The target is a MADF domain-containing protein from an arthropod, and the sequence shown may be just one domain of it.

Target sequence: MEWSSEVIMEFLDLYEGEPVIWNQHHKDRNQVYDAWKRIQNKISIECSLKELKKKKENLMATYRKLAMKVKNSSRSGAGTCEVYKPEWFAYDKMASFLNTVYTPRETKTTEVMVISY

The site combines helical residues, including Glu6, Glu10, Asp13, Leu14, Gly17, Asn41 and Lys42, with a loop running from Ile43 to Glu46. The binder is an antibody Fv whose residues are marked VH or VL and numbered sequentially along each chain. Residues with no chain label belong to the target.

Starting design: VH: EVQLLESGGGLVQPGGSLRLSCAASGFIFSYDDMSWVRQAPGKGLEWVSSIMIFSGIIYYADSVKGRFTISRDNSKNTLYLQMNSLRAEDTAVYYCAREGMSFSGGLEGMDVWGQGTTVTVSS VL: QAVLTQPASLSASPGASASLTCTLRSGISVGAFHIYWYQQKPGSPPQYLLRYKSDSDKQQGSGVPSRFSGSKDASANAGILLISGLQSEDEADYYCMIWYLLRWVFGGGTKLTVL

In silico complex, binder last:
Amino acid sequence: MEWSSEVIMEFLDLYEGEPVIWNQHHKDRNQVYDAWKRIQNKISIECSLKELKKKKENLMATYRKLAMKVKNSSRSGAGTCEVYKPEWFAYDKMASFLNTVYTPRETKTTEVMVISY
Amino acid sequence: EVQLLESGGGLVQPGGSLRLSCAASGFIFSYDDMSWVRQAPGKGLEWVSSIMIFSGIIYYADSVKGRFTISRDNSKNTLYLQMNSLRAEDTAVYYCAREGMSFSGGLEGMDVWGQGTTVTVSS
Amino acid sequence: QAVLTQPASLSASPGASASLTCTLRSGISVGAFHIYWYQQKPGSPPQYLLRYKSDSDKQQGSGVPSRFSGSKDASANAGILLISGLQSEDEADYYCMIWYLLRWVFGGGTKLTVL
């Protein structure tokens, strides 16, 4: 099912509020399951836990790709006004809480199924 | 016995401030998300704000954002609502509500309510 | 359009059933939501009645009689509170509530009169 930009931003807010999922230092499986259940219970679209996790992976794949473009444009010695600035509506939100925990790395390009609109 | 008791309401002029308190007893306050809900005279219920225990995230209704601040002191089992720049449309009974245990994902909604405290904003 | 719409009033006879609707606006689906129901009598705070997501995911409030039940009508995009065996004490205002886009949203309420 296609998610609206509003639902995607809602998901990202809910996901940010569950650091047990995205903070690598927290590994309690029951807490992680409960965190996903809380997101499922509050999100404004009907979806399974499997669908939520799949959507998160798709958003992360898109974020990683764009974050790598930002990083590479900074390395080329470009000035601040020449640094790549992603136009994806979710980029700044994801960067605001993932930038310090997740370091982008070069990945083989699968076509990122950018399903966010 | 689970109880919530609001206080701090009163008469205030437009532009004034009030601080509401909600004293909780009979449950482990530090485990539950908490909310403020208001009801203007003769009107329906309007959600004001919630504070989520595990995330620490705070949500506000658009009508109060920037003017109201929700907070909690778990050592005193007390929820607060600081209301600034009050307007006539803020006149209401203000209820404190428990959203149930956050460990269960808040599935119980607002299962316990206080008796309310009245705020009147009038010149 | 309001997120949740409830009829302003409803009347029913003692012993009959009342079906209170809570209709979601177009563009959002009732299937996504836990529907919370509250009863409020004059001069009193609201009281939690029940929550309904599905027959396998629902909750009755503490001390709430089983004659109160929740359901959904997907074709009407609505949550439903059914009150069977109506008693005079059921005369009250009834509110539905959902969590929608990071906020609690109440319906406008239905005044139930038992005559």

All structures and binding outcomes here are computed, not measured.

## Mutant 1: VH p.Leu107Glu

VH Leu107, in CDR-H3, rests against the target's Asn41. With glutamate in its place, predicted binding is greatly weakened relative to the starting design. The mutant has no reliable pose from which to read contacts. A charged group is probably a poor replacement for leucine's nonpolar packing surface, and the leucine stays.

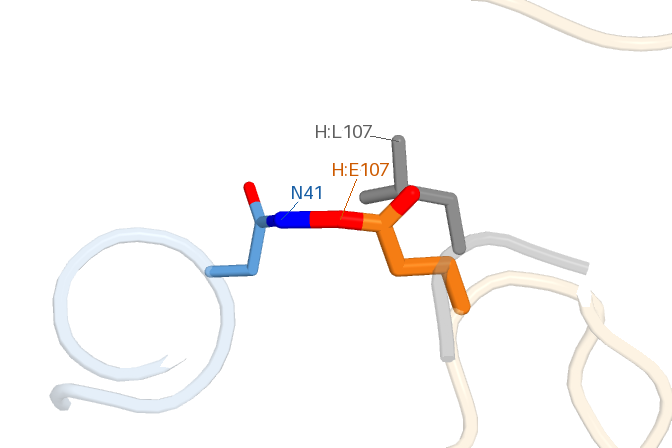
VH p.Leu107Glu beside Asn41, with the old side chain in gray, the new one in orange and the target residue in blue. Throughout, dashed lines are the polar contacts of just the one model drawn; the discussion ignores those that don't recur across predictions.

## Mutant 2: VH p.Phe103Tyr

VH Phe103, also in CDR-H3, has no consistent contact with the target. Applied to the starting design, p.Phe103Tyr is predicted to be roughly neutral for binding and is not kept. Tyrosine makes no lasting contact either, so its added hydroxyl probably finds no partner on the target.

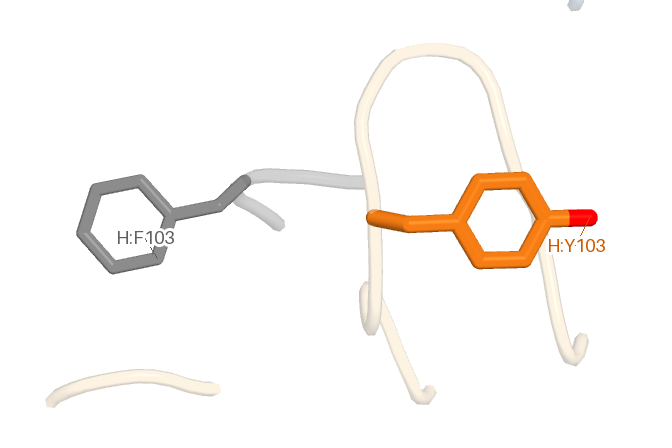
VH p.Phe103Tyr, with the old binder laid onto the new pose and no target residue near enough to draw.

## Mutant 3: VL p.Gly31Thr

VL Gly31, in CDR-L1, only grazes Glu46. Given p.Gly31Thr, binding is expected to be essentially unaltered, and glycine remains. Threonine brushes Glu46 just as lightly, which suggests a rim position with room for a side chain.

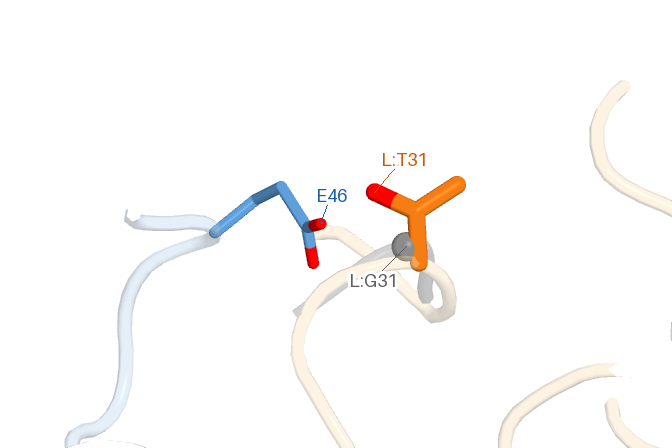
VL p.Gly31Thr near the target's Glu46.

## Mutant 4: VL p.Ala32Lys

VL Ala32, in CDR-L1, lies against Ile45 and Glu46 of the target loop. The predicted affinity with p.Ala32Lys falls far behind that of the starting design, so the substitution is dropped. No dependable pose emerges. Although Glu46 offers an opposite charge, this spot may suit a small nonpolar group better than a long charged one.

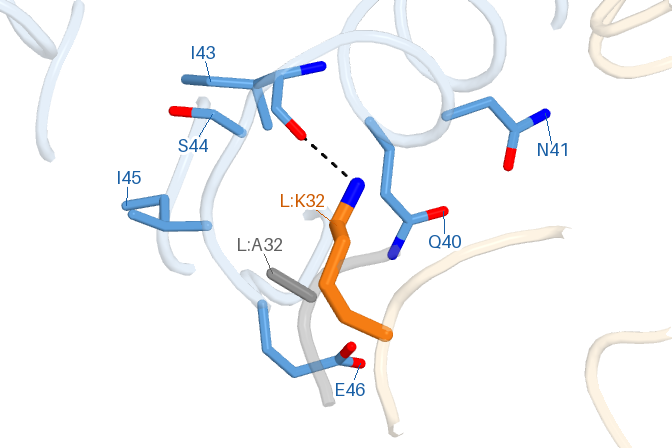
VL p.Ala32Lys with the target's Gln40, Asn41 and Ile43 through Glu46.

## Mutant 5: VL p.Tyr100Lys

VL Tyr100, in CDR-L3, leans on Ser44. When p.Tyr100Lys is evaluated for its effect on binding, the prediction is unfavorable, and tyrosine is retained. The mutant's placement is too uncertain to assign contacts. A flexible lysine likely cannot reproduce the broad surface that the ring presents to the target loop.

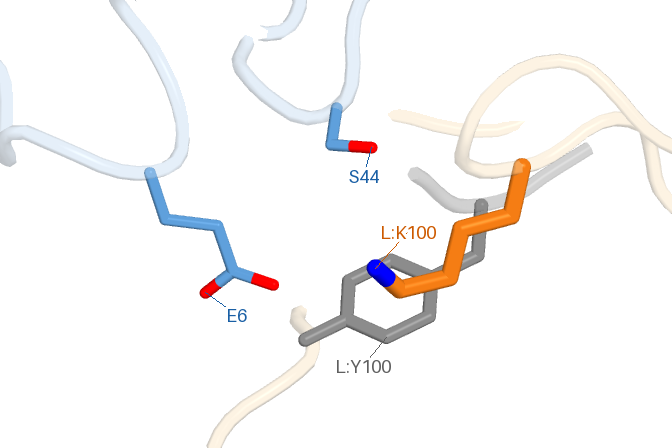
VL p.Tyr100Lys with the target's Glu6 and Ser44.

## Mutant 6: VH p.Tyr31His

VH Tyr31, in CDR-H1, makes no stable contact with the target. With histidine there, predicted binding is improved relative to the starting design, and this mutant becomes the best design so far. Histidine has no steady partner on the target either, so the contacts do not explain the gain.

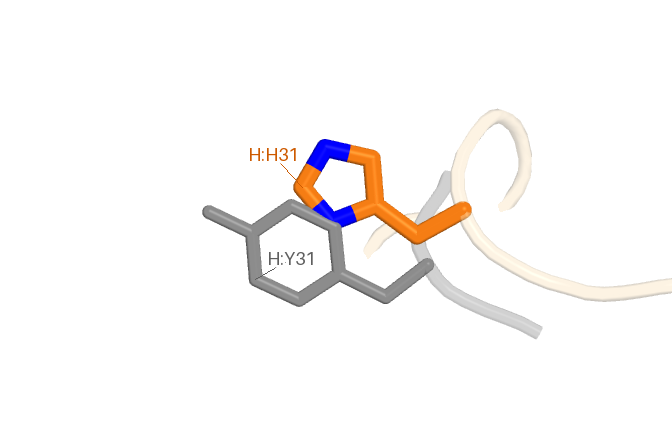
VH p.Tyr31His, with no target residue close enough to show.

## Mutant 7: VL p.Ala32Ser

This substitution adds a hydroxyl to VL Ala32, which sits against Ile45 and Glu46. Applied to the best design so far, it is predicted to strongly disfavor binding, and alanine stays. The mutant cannot be placed on the target with confidence. Serine is small, so bulk alone seems an insufficient explanation at this position. Both serine and lysine may pay a price for bringing a polar group beside Ile45.

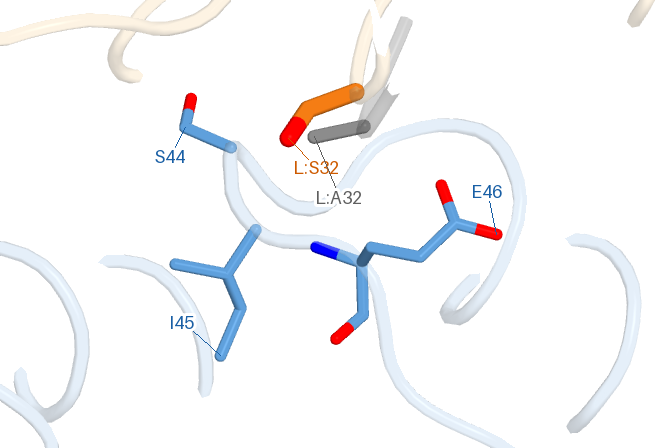
VL p.Ala32Ser beside the target's Ser44, Ile45 and Glu46.

## Mutant 8: VH p.Ile57Arg

VH Ile57, in CDR-H2, makes only glancing contact with Asp13 and Gly17. Given p.Ile57Arg, binding is expected to be greatly improved, and the substitution joins VH p.Tyr31His in the best design so far.

The arginine forms salt bridges with Asp13 and Glu16. These acids lie about one helical turn apart, where a long side chain with a broad, positively charged tip can reach both. Their attraction apparently outweighs any repulsion from nearby Lys93.

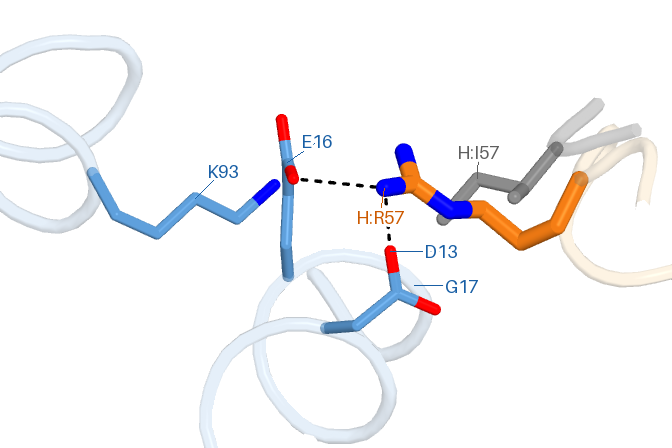
VH p.Ile57Arg among the target's Asp13, Glu16, Gly17 and Lys93.

## Mutant 9: VL p.Ala32Lys

Lysine again replaces the VL alanine that contacts Ile45 and Glu46, now in a binder carrying VH His31 and VH Arg57. Its predicted affinity trails that of the best design so far, and it is not kept.

This time the contacts can be read. The lysine hydrogen-bonds to the backbone of Ile43 and lies along Ser44, Ile45 and Glu46. Elsewhere, VH Tyr59 gains packing against Asp13, while VL Leu102 loses its backbone hydrogen bond to Glu10. Accommodating lysine may disturb CDR-L3 enough to outweigh the added contacts.

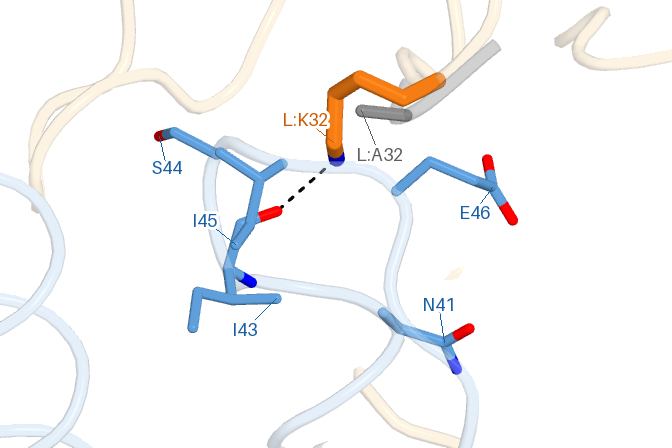
VL p.Ala32Lys with the target's Asn41 and Ile43 through Glu46.

## Mutant 10: VL p.Trp99Asp

VL Trp99, in CDR-L3, presses against Lys42. Evaluated for its effect on binding, p.Trp99Asp receives a strongly unfavorable prediction, and tryptophan remains. There is no trustworthy pose for the mutant. Aspartate could in principle pair with lysine, but it probably cannot replace the packing of a large aromatic ring.

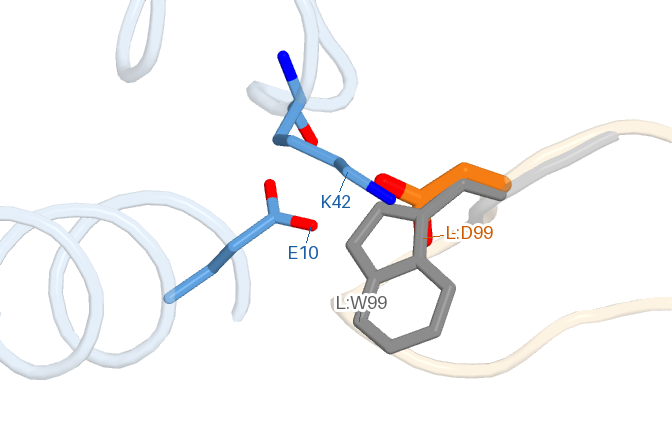
VL p.Trp99Asp laid onto the earlier design's pose, with the target's Glu10 and Lys42.

## Mutant 11: VL p.Gly31Lys

VL Gly31 is in marginal contact with Glu46. With lysine in its place, predicted binding is about unchanged relative to the best design so far, which keeps glycine. The lysine merely skims Glu46 and forms no salt bridge. Like threonine here, it probably remains mostly in solvent.

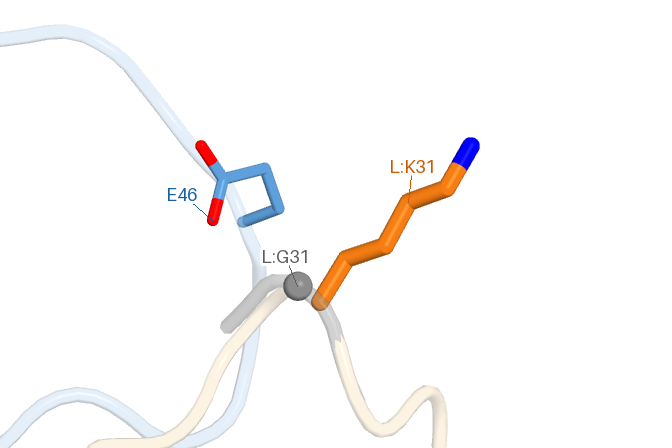
VL p.Gly31Lys near the target's Glu46.

## Mutant 12: VL p.Leu101Thr

VL Leu101, in CDR-L3, nestles against Glu6 and Glu10 while its backbone hydrogen-bonds to Glu10 and Ser44. Applied to the best design so far, p.Leu101Thr heavily disfavors modelled binding and is dropped.

Threonine keeps only the backbone bond to Glu10. Neighboring VL Leu102 loses both its hydrogen bond and its packing with Glu10, although VH Gly105 gains a backbone bond to Asn41. Leucine's longer nonpolar side chain likely helps seat this stretch of CDR-L3.

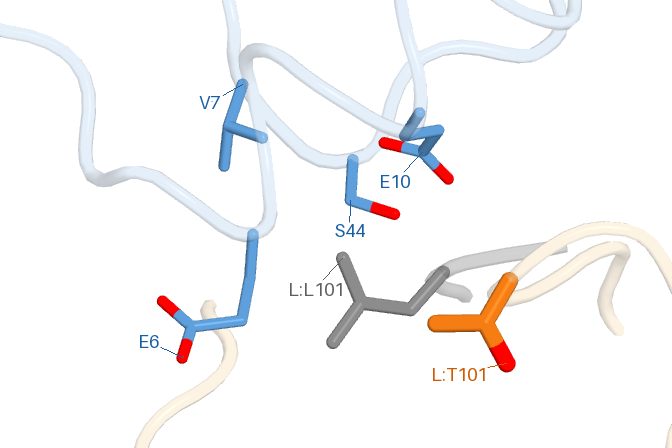
VL p.Leu101Thr with the target's Glu6, Val7, Glu10 and Ser44.

## Mutant 13: VL p.Leu102Asp

VL Leu102, in CDR-L3, covers Glu10, Asp13 and Leu14, and its backbone hydrogen-bonds to Glu10. Given p.Leu102Asp, binding is expected to be sharply diminished, so leucine stays.

Aspartate holds no steady contact and the pose shifts. VH Tyr59 loses its hydrogen bond to Asp13, VH Leu107 its packing with Asn41, and VL Tyr100 its packing with Ser44. The likely cause is the loss of hydrophobic contact with Leu14, compounded by repulsion from Glu10 and Asp13.

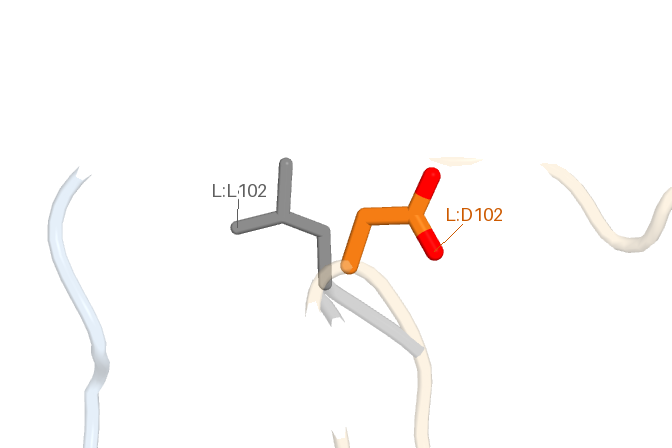
VL p.Leu102Asp, with the old binder laid onto the new pose and no target residue near enough to draw.

## Mutant 14: VL p.His34Ser

VL His34, in CDR-L1, both hydrogen-bonds to Asn41 and rests against it. The predicted affinity with p.His34Ser falls below that of the best design so far, and histidine is retained. Serine makes no consistent target contact. Although it can form hydrogen bonds, it is probably too short to reach Asn41.

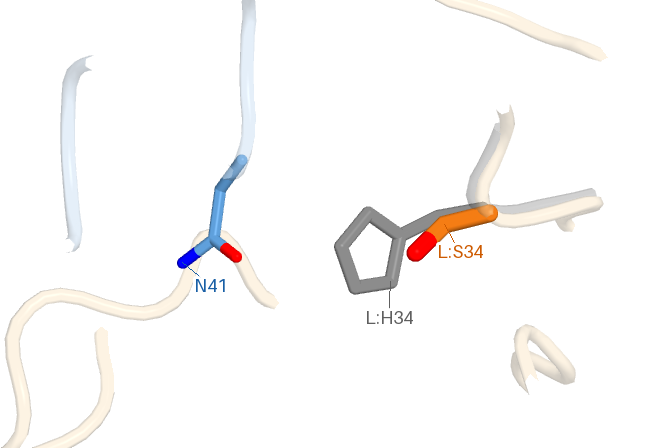
VL p.His34Ser beside the target's Asn41.

## The final design and what the target favors

The best design overall is mutant 8, carrying VH p.Tyr31His/p.Ile57Arg. It is predicted to bind far better than the starting design, with moderate confidence in the modelled interface.

Final design: VH: EVQLLESGGGLVQPGGSLRLSCAASGFIFSHDDMSWVRQAPGKGLEWVSSIMIFSGRIYYADSVKGRFTISRDNSKNTLYLQMNSLRAEDTAVYYCAREGMSFSGGLEGMDVWGQGTTVTVSS VL: QAVLTQPASLSASPGASASLTCTLRSGISVGAFHIYWYQQKPGSPPQYLLRYKSDSDKQQGSGVPSRFSGSKDASANAGILLISGLQSEDEADYYCMIWYLLRWVFGGGTKLTVL

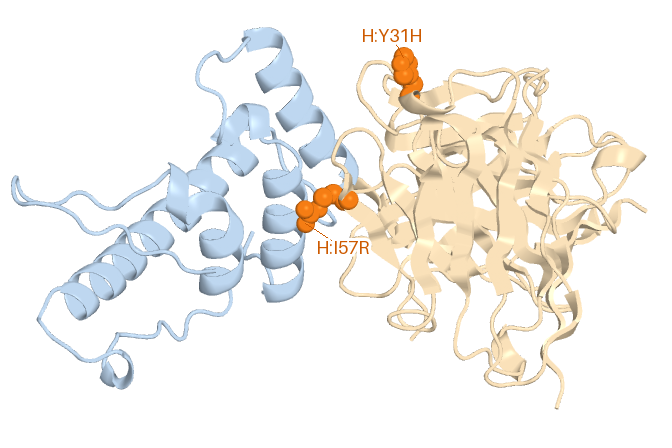
The final complex, with the target in pale blue, the binder in pale orange and the side chains of VH His31 and VH Arg57 as orange spheres.

The predictions favor a binder that keeps its aromatic and nonpolar packing, even against polar target residues. CDR-L3 carries much of it, with VL Trp99 on Lys42, VL Tyr100 on Ser44, and VL Leu101 and VL Leu102 around Glu10. Beside Ile45 and Glu46, small nonpolar VL Ala32 is preferred to serine or lysine. Asn41 is best served, among the residues tried, by nonpolar VH Leu107 and the hydrogen-bonding ring of VL His34.

Positive charge is favored at VH position 57, where arginine reaches Asp13 and Glu16 without giving up close packing. Histidine is favored over tyrosine at VH position 31 for no evident structural reason, while the substitutions tried at VL position 31 and VH position 103 make little difference. The predictions argue against trading a packed side chain for a charged or small polar one, even with an opposite charge nearby, and against placing an acid beside Glu10 and Asp13.